# Mutating a minibinder against a Halomonas DUF2384 protein

The target was a DUF2384 domain-containing protein from Halomonas.

Target sequence: MYRRIDQLHGHDPGEDVILPLVEAWAGSTKEAQRWYKETPIPALGDLTAQQLVARGRVAEVLSYIEHIEHDGYA

Starting binder: MSEKELMRILVAIPKDYRASSNEKFLELHERYARQGKGEESEEYQRAARALDRSLQRVYRRYIRMALQAAREEAARAQ

The predicted pose of the binder on its target:
Amino acid sequence: MYRRIDQLHGHDPGEDVILPLVEAWAGSTKEAQRWYKETPIPALGDLTAQQLVARGRVAEVLSYIEHIEHDGYA
Amino acid sequence: MSEKELMRILVAIPKDYRASSNEKFLELHERYARQGKGEESEEYQRAARALDRSLQRVYRRYIRMALQAAREEAARAQ
Repeated sequence: MYRRIDQLHGHDPGEDVILPLVEAWAGSTKEAQRWYKETPIPALGDLTAQQLVARGRVAEVLSYIEHIEHDGYA
Repeated sequence: MSEKELMRILVAIPKDYRASSNEKFLELHERYARQGKGEESEEYQRAARALDRSLQRVYRRYIRMALQAAREEAARAQ
């Protein structure tokens, strides 16, 4: 079921930027949120995307996501 | 460009994406409803998935453009 994205009132502006990029391969907005907050990224020192954003490293998260997209276009 | 400045540019993009997505999904829903094809129909769901992929492609392009602009500015800064 496809619905508009009307919940961008997160406490973390990085979430608003990153979730739309990863929803397709995560399978849902809820799974994308779980990945953003809870899943360590081994290539980036086992930090979560949320931790990287909080530390001013959003460009590294975006670059990582960009590499994943090259393996599976949506 | 600094990480702080990049973040400011990036934050604006999801607002535009949200507004465009809301408008286009309302239009799609109304068009299919006029054909008697509600949200549960396979035809609507297929069209909605295609629209979602198209909007996501545009969003990713804008994010990539912002990231590239930051990379190029950093390269020119001595």

All structures and binding changes described here were predicted by computer, not measured in the lab.

1. The first mutant combined A to R at position 48, R to Y at position 49 and D to E at position 52, none of which had steadily touched the target. It seemed from the prediction to bind about as strongly as its parent, the starting design, which was retained. The new side chains found no steady partners either, which probably explains the indifference.

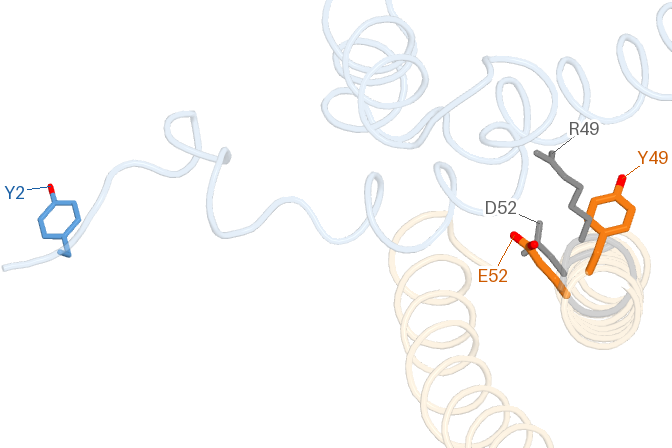
D to E at position 52 and R to Y at position 49 with target Y2, showing old side chains in gray, new ones in orange and target residues in blue. Each close-up shows one of several predicted models, with close polar atoms joined by dashes; the text counts only contacts that most of the models share.

2. R to F at position 64 replaced an arginine that formed a salt bridge with target E66. The predicted outlook for binding was positive, and this mutant became the parent. The pose shifted, and the ring packed against target L21, L62 and E66. Covering those leucines was probably worth more than an exposed ion pair, which competes with water.

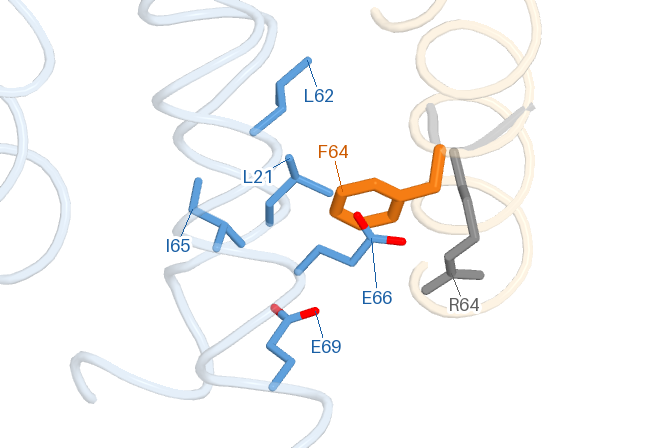
R to F at position 64, with target L21, L62, I65, E66 and E69.

3. I to V at position 63 shortened a side chain resting on target L21 and L62. For this mutant, binding was expected to be weaker than the parent's, and it was dropped. Valine reached the same leucines, but with one carbon fewer it presumably filled the space less snugly.

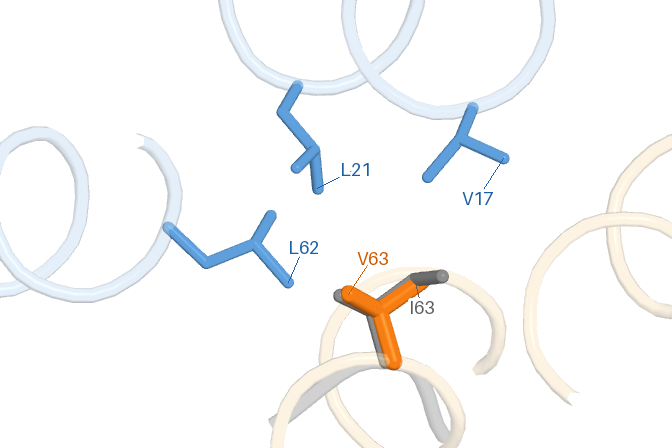
I to V at position 63, with target V17, L21 and L62.

4. L to Q at position 10 changed a residue packed against target V17, V58 and L62. The mutant was predicted to bind far less tightly and was discarded. Glutamine only grazed the two valines, the pose moved, and binder E3 and M7 lost packing, though a few contacts formed elsewhere. A polar amide likely suited this greasy patch poorly.

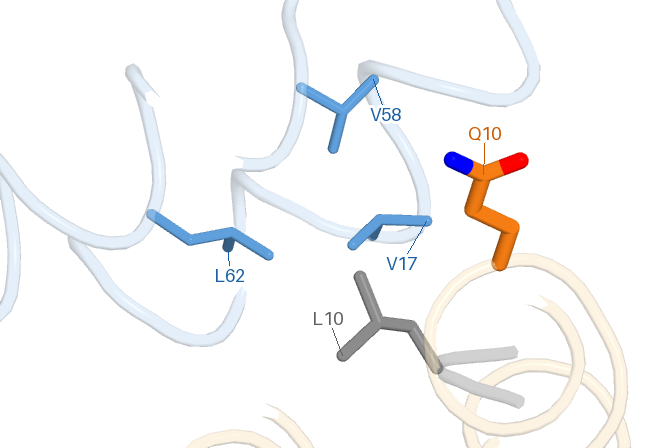
L to Q at position 10, with target V17, V58 and L62.

5. This mutant carried M to L at position 7, P to F at position 14 and Y to F at position 59. The methionine had touched target P13 and V58, and the proline D16 and V17; the tyrosine had packed on target P20 and L21 and hydrogen-bonded to the V17 backbone. Binding was computed to improve, and all three mutations entered the new parent. Binder L7 only brushed target P13 and G14, F14 lay against L8 and D16, and F59 covered V17, P20 and L21 without the hydrogen bond. The added ring at 14 may have helped, but no mutation could be credited individually.

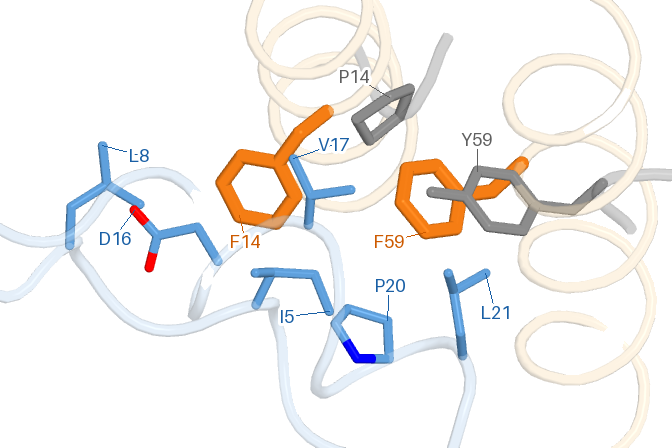
Y to F at position 59 and P to F at position 14, with target I5, L8, D16, V17, P20 and L21.

6. Next came E to Q at position 3, Y to D at position 17 and R to S at position 60. The glutamate had touched target G56 and hydrogen-bonded to the backbone of V58 and A59, while the tyrosine lay on target I5 and P20. The arginine had packed on target L21, bonded to its backbone and paired with E69. Under these mutations, predicted affinity fell sharply, so the parent stayed. No reliable pose emerged, and with three contact sites altered, the blame could not be divided.

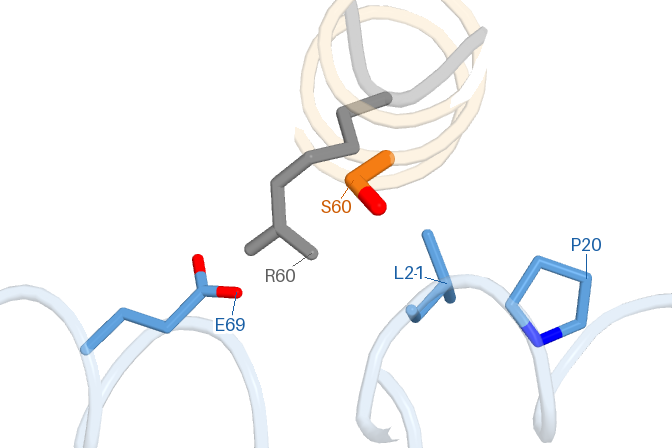
R to S at position 60, overlaid on the parent's pose, with target P20, L21 and E69.

7. L to H at position 6 replaced a leucine lying against target A59. This mutant appeared in the model to bind much less strongly and was set aside. It could not be placed with confidence. Perhaps the polar, rigid ring fitted badly against alanine's small nonpolar surface.

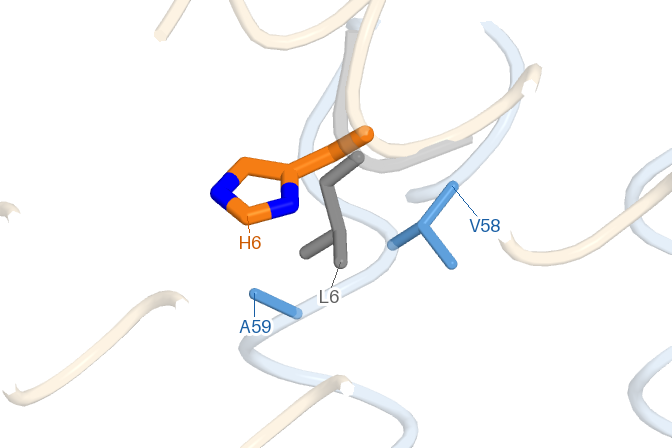
L to H at position 6, with target V58 and A59.

8. R to Y at position 60 altered only the arginine that engaged target L21 and E69. The computed outlook was strongly negative, and the parent was kept. No trustworthy complex was obtained. Tyrosine has neither the positive charge to pair with target E69 nor arginine's flexible reach, and either loss could have mattered.

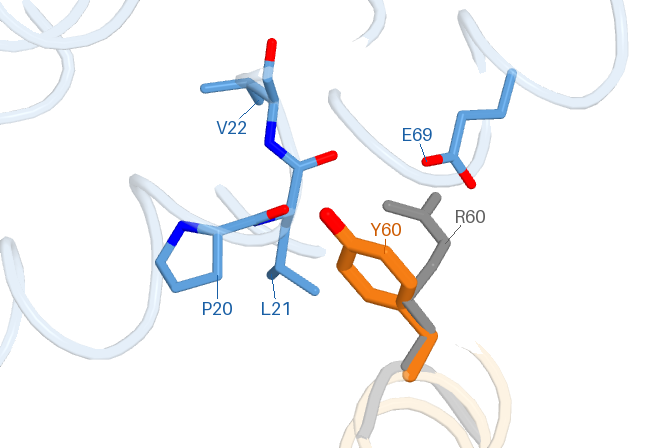
R to Y at position 60, overlaid on the parent's pose, with target P20, L21, V22 and E69.

9. This mutant joined S to K at position 21, E to I at position 23 and A to R at position 48. Only the alanine had a steady contact, with target Y2. Binding was expected to be on par with the parent's, and the mutations were not kept. None of the new residues held on to the target, suggesting that the Y2 contact was dispensable.

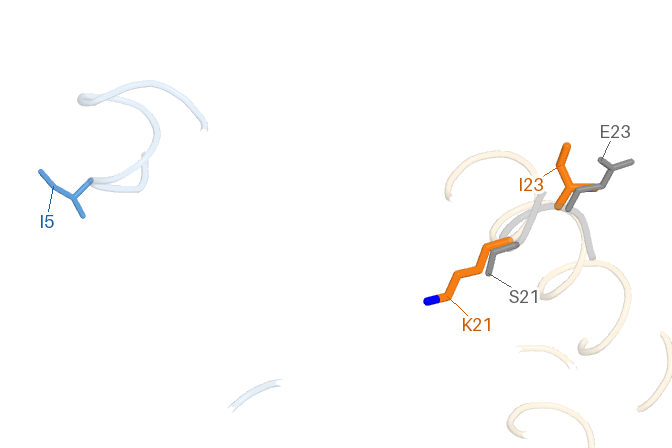
S to K at position 21 and E to I at position 23, with target I5.

10. L to I at position 7 exchanged a leucine that skimmed target P13 and G14 for its isomer. The mutant was predicted to bind less tightly and was dropped. Isoleucine packed on target V58, while binder L6 lost target A59 and other contacts came and went. These changes gave no clear explanation, although a side chain branched near the backbone may have sat less comfortably in the helix.

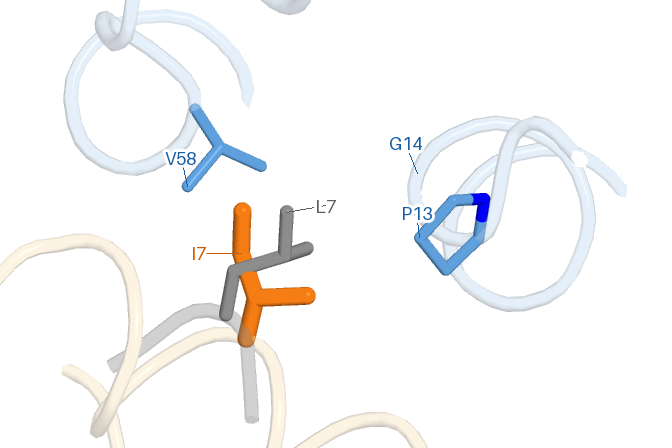
L to I at position 7, with target P13, G14 and V58.

11. Y to R at position 17 removed a ring resting on target I5 and P20. Modelled binding was greatly weakened, so the parent stood. The mutant had no dependable pose. Aromatic rings stack well on proline, and a flexible, charged side chain was probably a poor substitute.

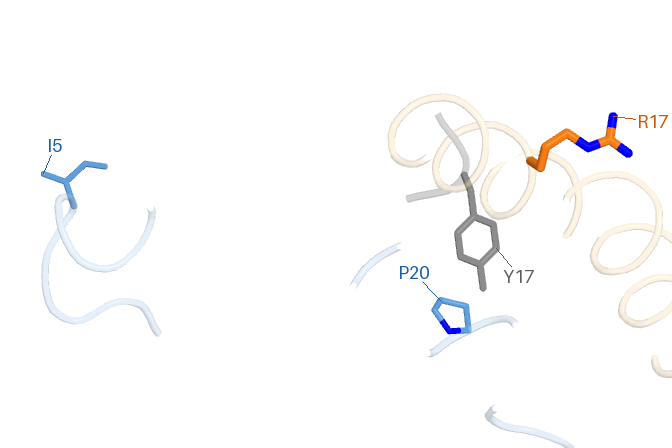
Y to R at position 17, with target I5 and P20.

12. Here S to R at position 21 and R to V at position 49, both without steady contacts, accompanied R to K at position 60, the partner of target L21 and E69. Predicted affinity held steady, and the parent was unchanged. Lysine lost the backbone hydrogen bond but kept the packing and salt bridge, suggesting that a long, positive side chain was the main need. However, binder R21 newly touched target I5 and bonded to the R3 backbone, which could have masked a cost. Binder V49 made no steady contact.

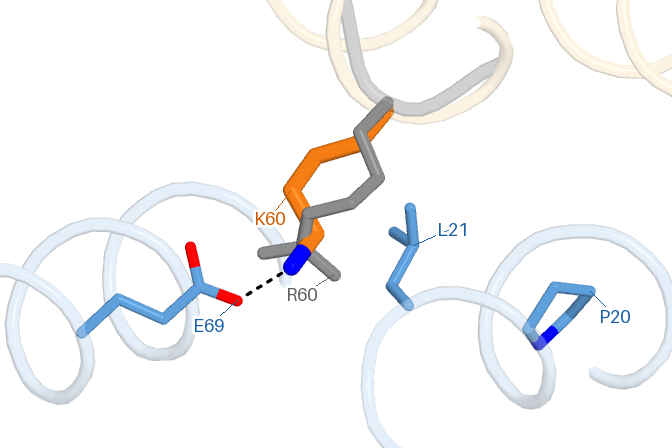
R to K at position 60, with target P20, L21 and E69.

13. E to D at position 3 shortened the acid that met target G56 and the backbone of V58 and A59. The prediction suggested that it bound about as strongly as the parent, which was retained. Aspartate packed along target G56, R57 and V58 and still bonded to the V58 backbone. Either carboxylate could apparently serve where this target loop enters a helix.

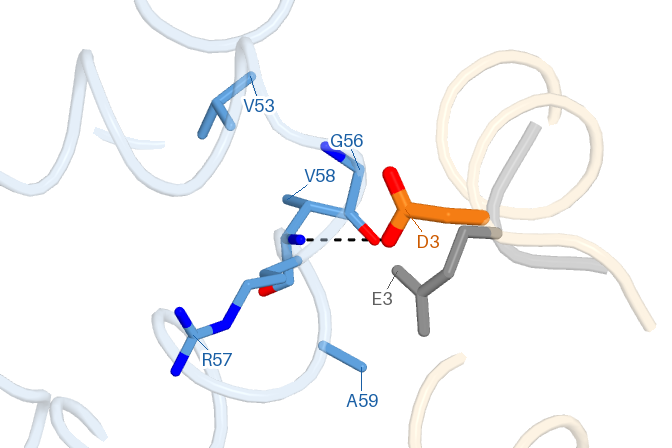
E to D at position 3, with target V53, G56, R57, V58 and A59.

14. This mutant combined F to L at position 14, Y to F at position 17 and F to Q at position 59. These rings had touched target L8 and D16, I5 and P20, and V17, P20 and L21, respectively. The predicted outlook was much poorer, and none was kept. Binder L14 reached target D16 and V17, but F17 lost steady contact, Q59 hardly met target P20, and binder L10 came off target V58 and L62. Thinner nonpolar packing was the likely cause, though no single mutation was isolated.

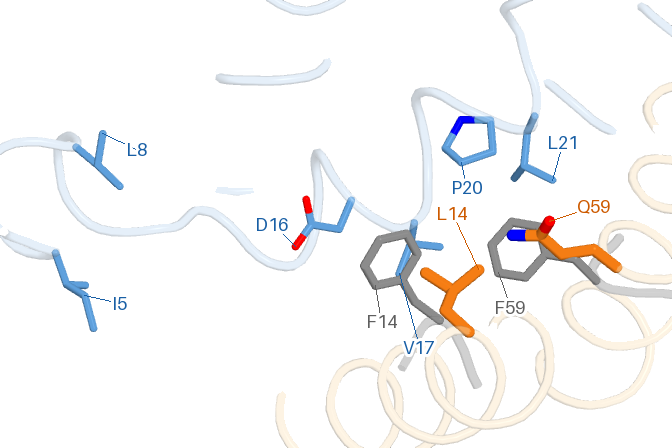
F to L at position 14 and F to Q at position 59, with target I5, L8, D16, V17, P20 and L21.

15. F to Y at position 59 restored the starting residue in place of a ring packed on target V17, P20 and L21. Binding was expected to be stronger, and this became the parent. Tyrosine still covered target P20 and L21 and regained its hydrogen bond to the V17 backbone, probably the source of the benefit; binder F14 also reached target V17. Mutant 5 had therefore likely gained through position 7, position 14 or both, despite losing this hydroxyl.

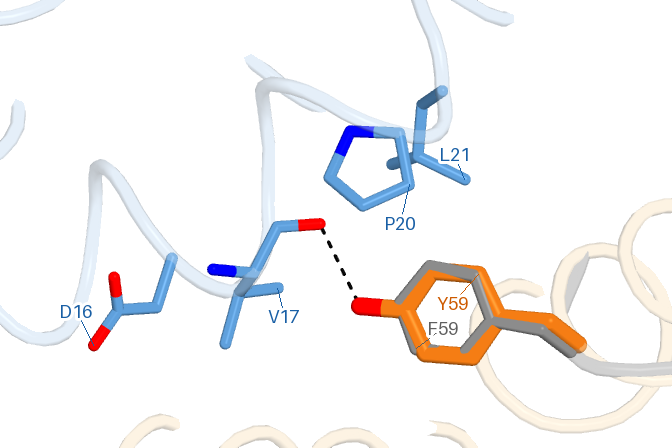
F to Y at position 59, with target D16, V17, P20 and L21.

16. V to I at position 11 enlarged a residue in faint contact with target P13 and V17. The mutant was computed to bind about as tightly as the parent and was not adopted. Isoleucine packed on target P13, but this contact at the rim apparently added little.

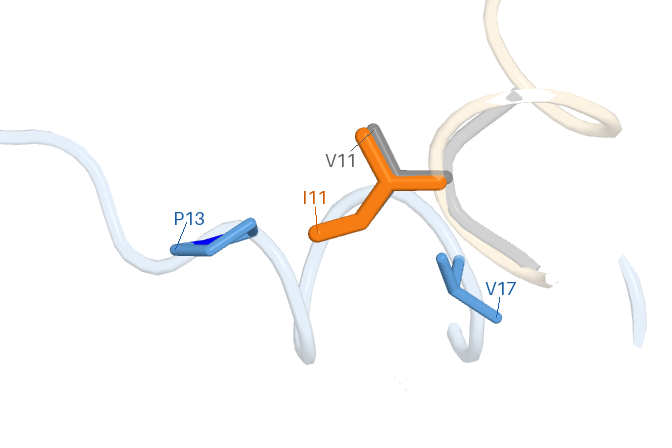
V to I at position 11, with target P13 and V17.

17. E to H at position 3 replaced the acid that touched target G56 and bonded to the V58 backbone. The predicted binding was far weaker, and the parent remained. No credible pose was found. Backbone NH groups at the start of a helix welcome a carboxylate, which could explain why aspartate was tolerated and histidine was not.

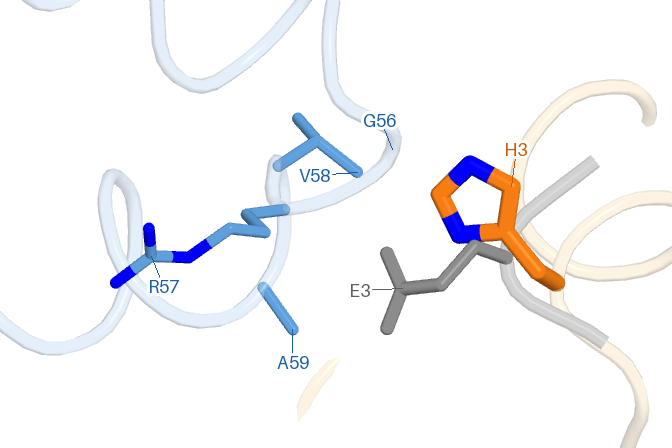
E to H at position 3, overlaid on the parent's pose, with target G56, R57, V58 and A59.

The best design was mutant 15, which had a confidently modelled interface and was predicted to bind far better than the start. It carried M to L at position 7, P to F at position 14 and R to F at position 64.

Final binder: MSEKELLRILVAIFKDYRASSNEKFLELHERYARQGKGEESEEYQRAARALDRSLQRVYRRYIFMALQAAREEAARAQ

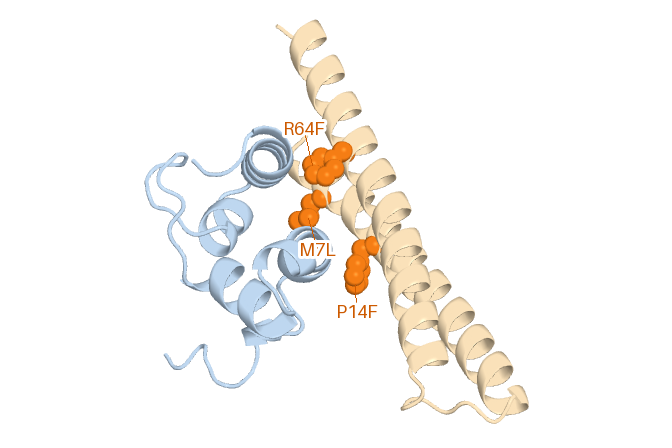
The whole final complex, with the target in pale blue, the binder in pale orange and side chains that differ from the start as orange spheres.

The predictions favored close nonpolar packing over target V17, P20, L21, V58, A59 and L62. On the binder, that meant leucine at 6 and 10, isoleucine at 63, phenylalanine at 64 and tyrosine at 17 and 59, the latter also bonding to the target backbone. Leucine at 7 and phenylalanine at 14 were favored as a pair. Around this patch, the model preferred an acid at binder position 3 for the target V58 backbone and a long, positive residue at 60 for target E69. Binder L67 and R71 also made contacts but were never varied.

The predictions argued against polar or charged replacements at binder positions 6, 10 and 17, histidine at 3, tyrosine at 60, valine at 63, isoleucine at 7 and removal of the hydroxyl at 59. The mutations tried at 11, 21, 23, 48, 49 and 52, mostly in combination, made little predicted difference.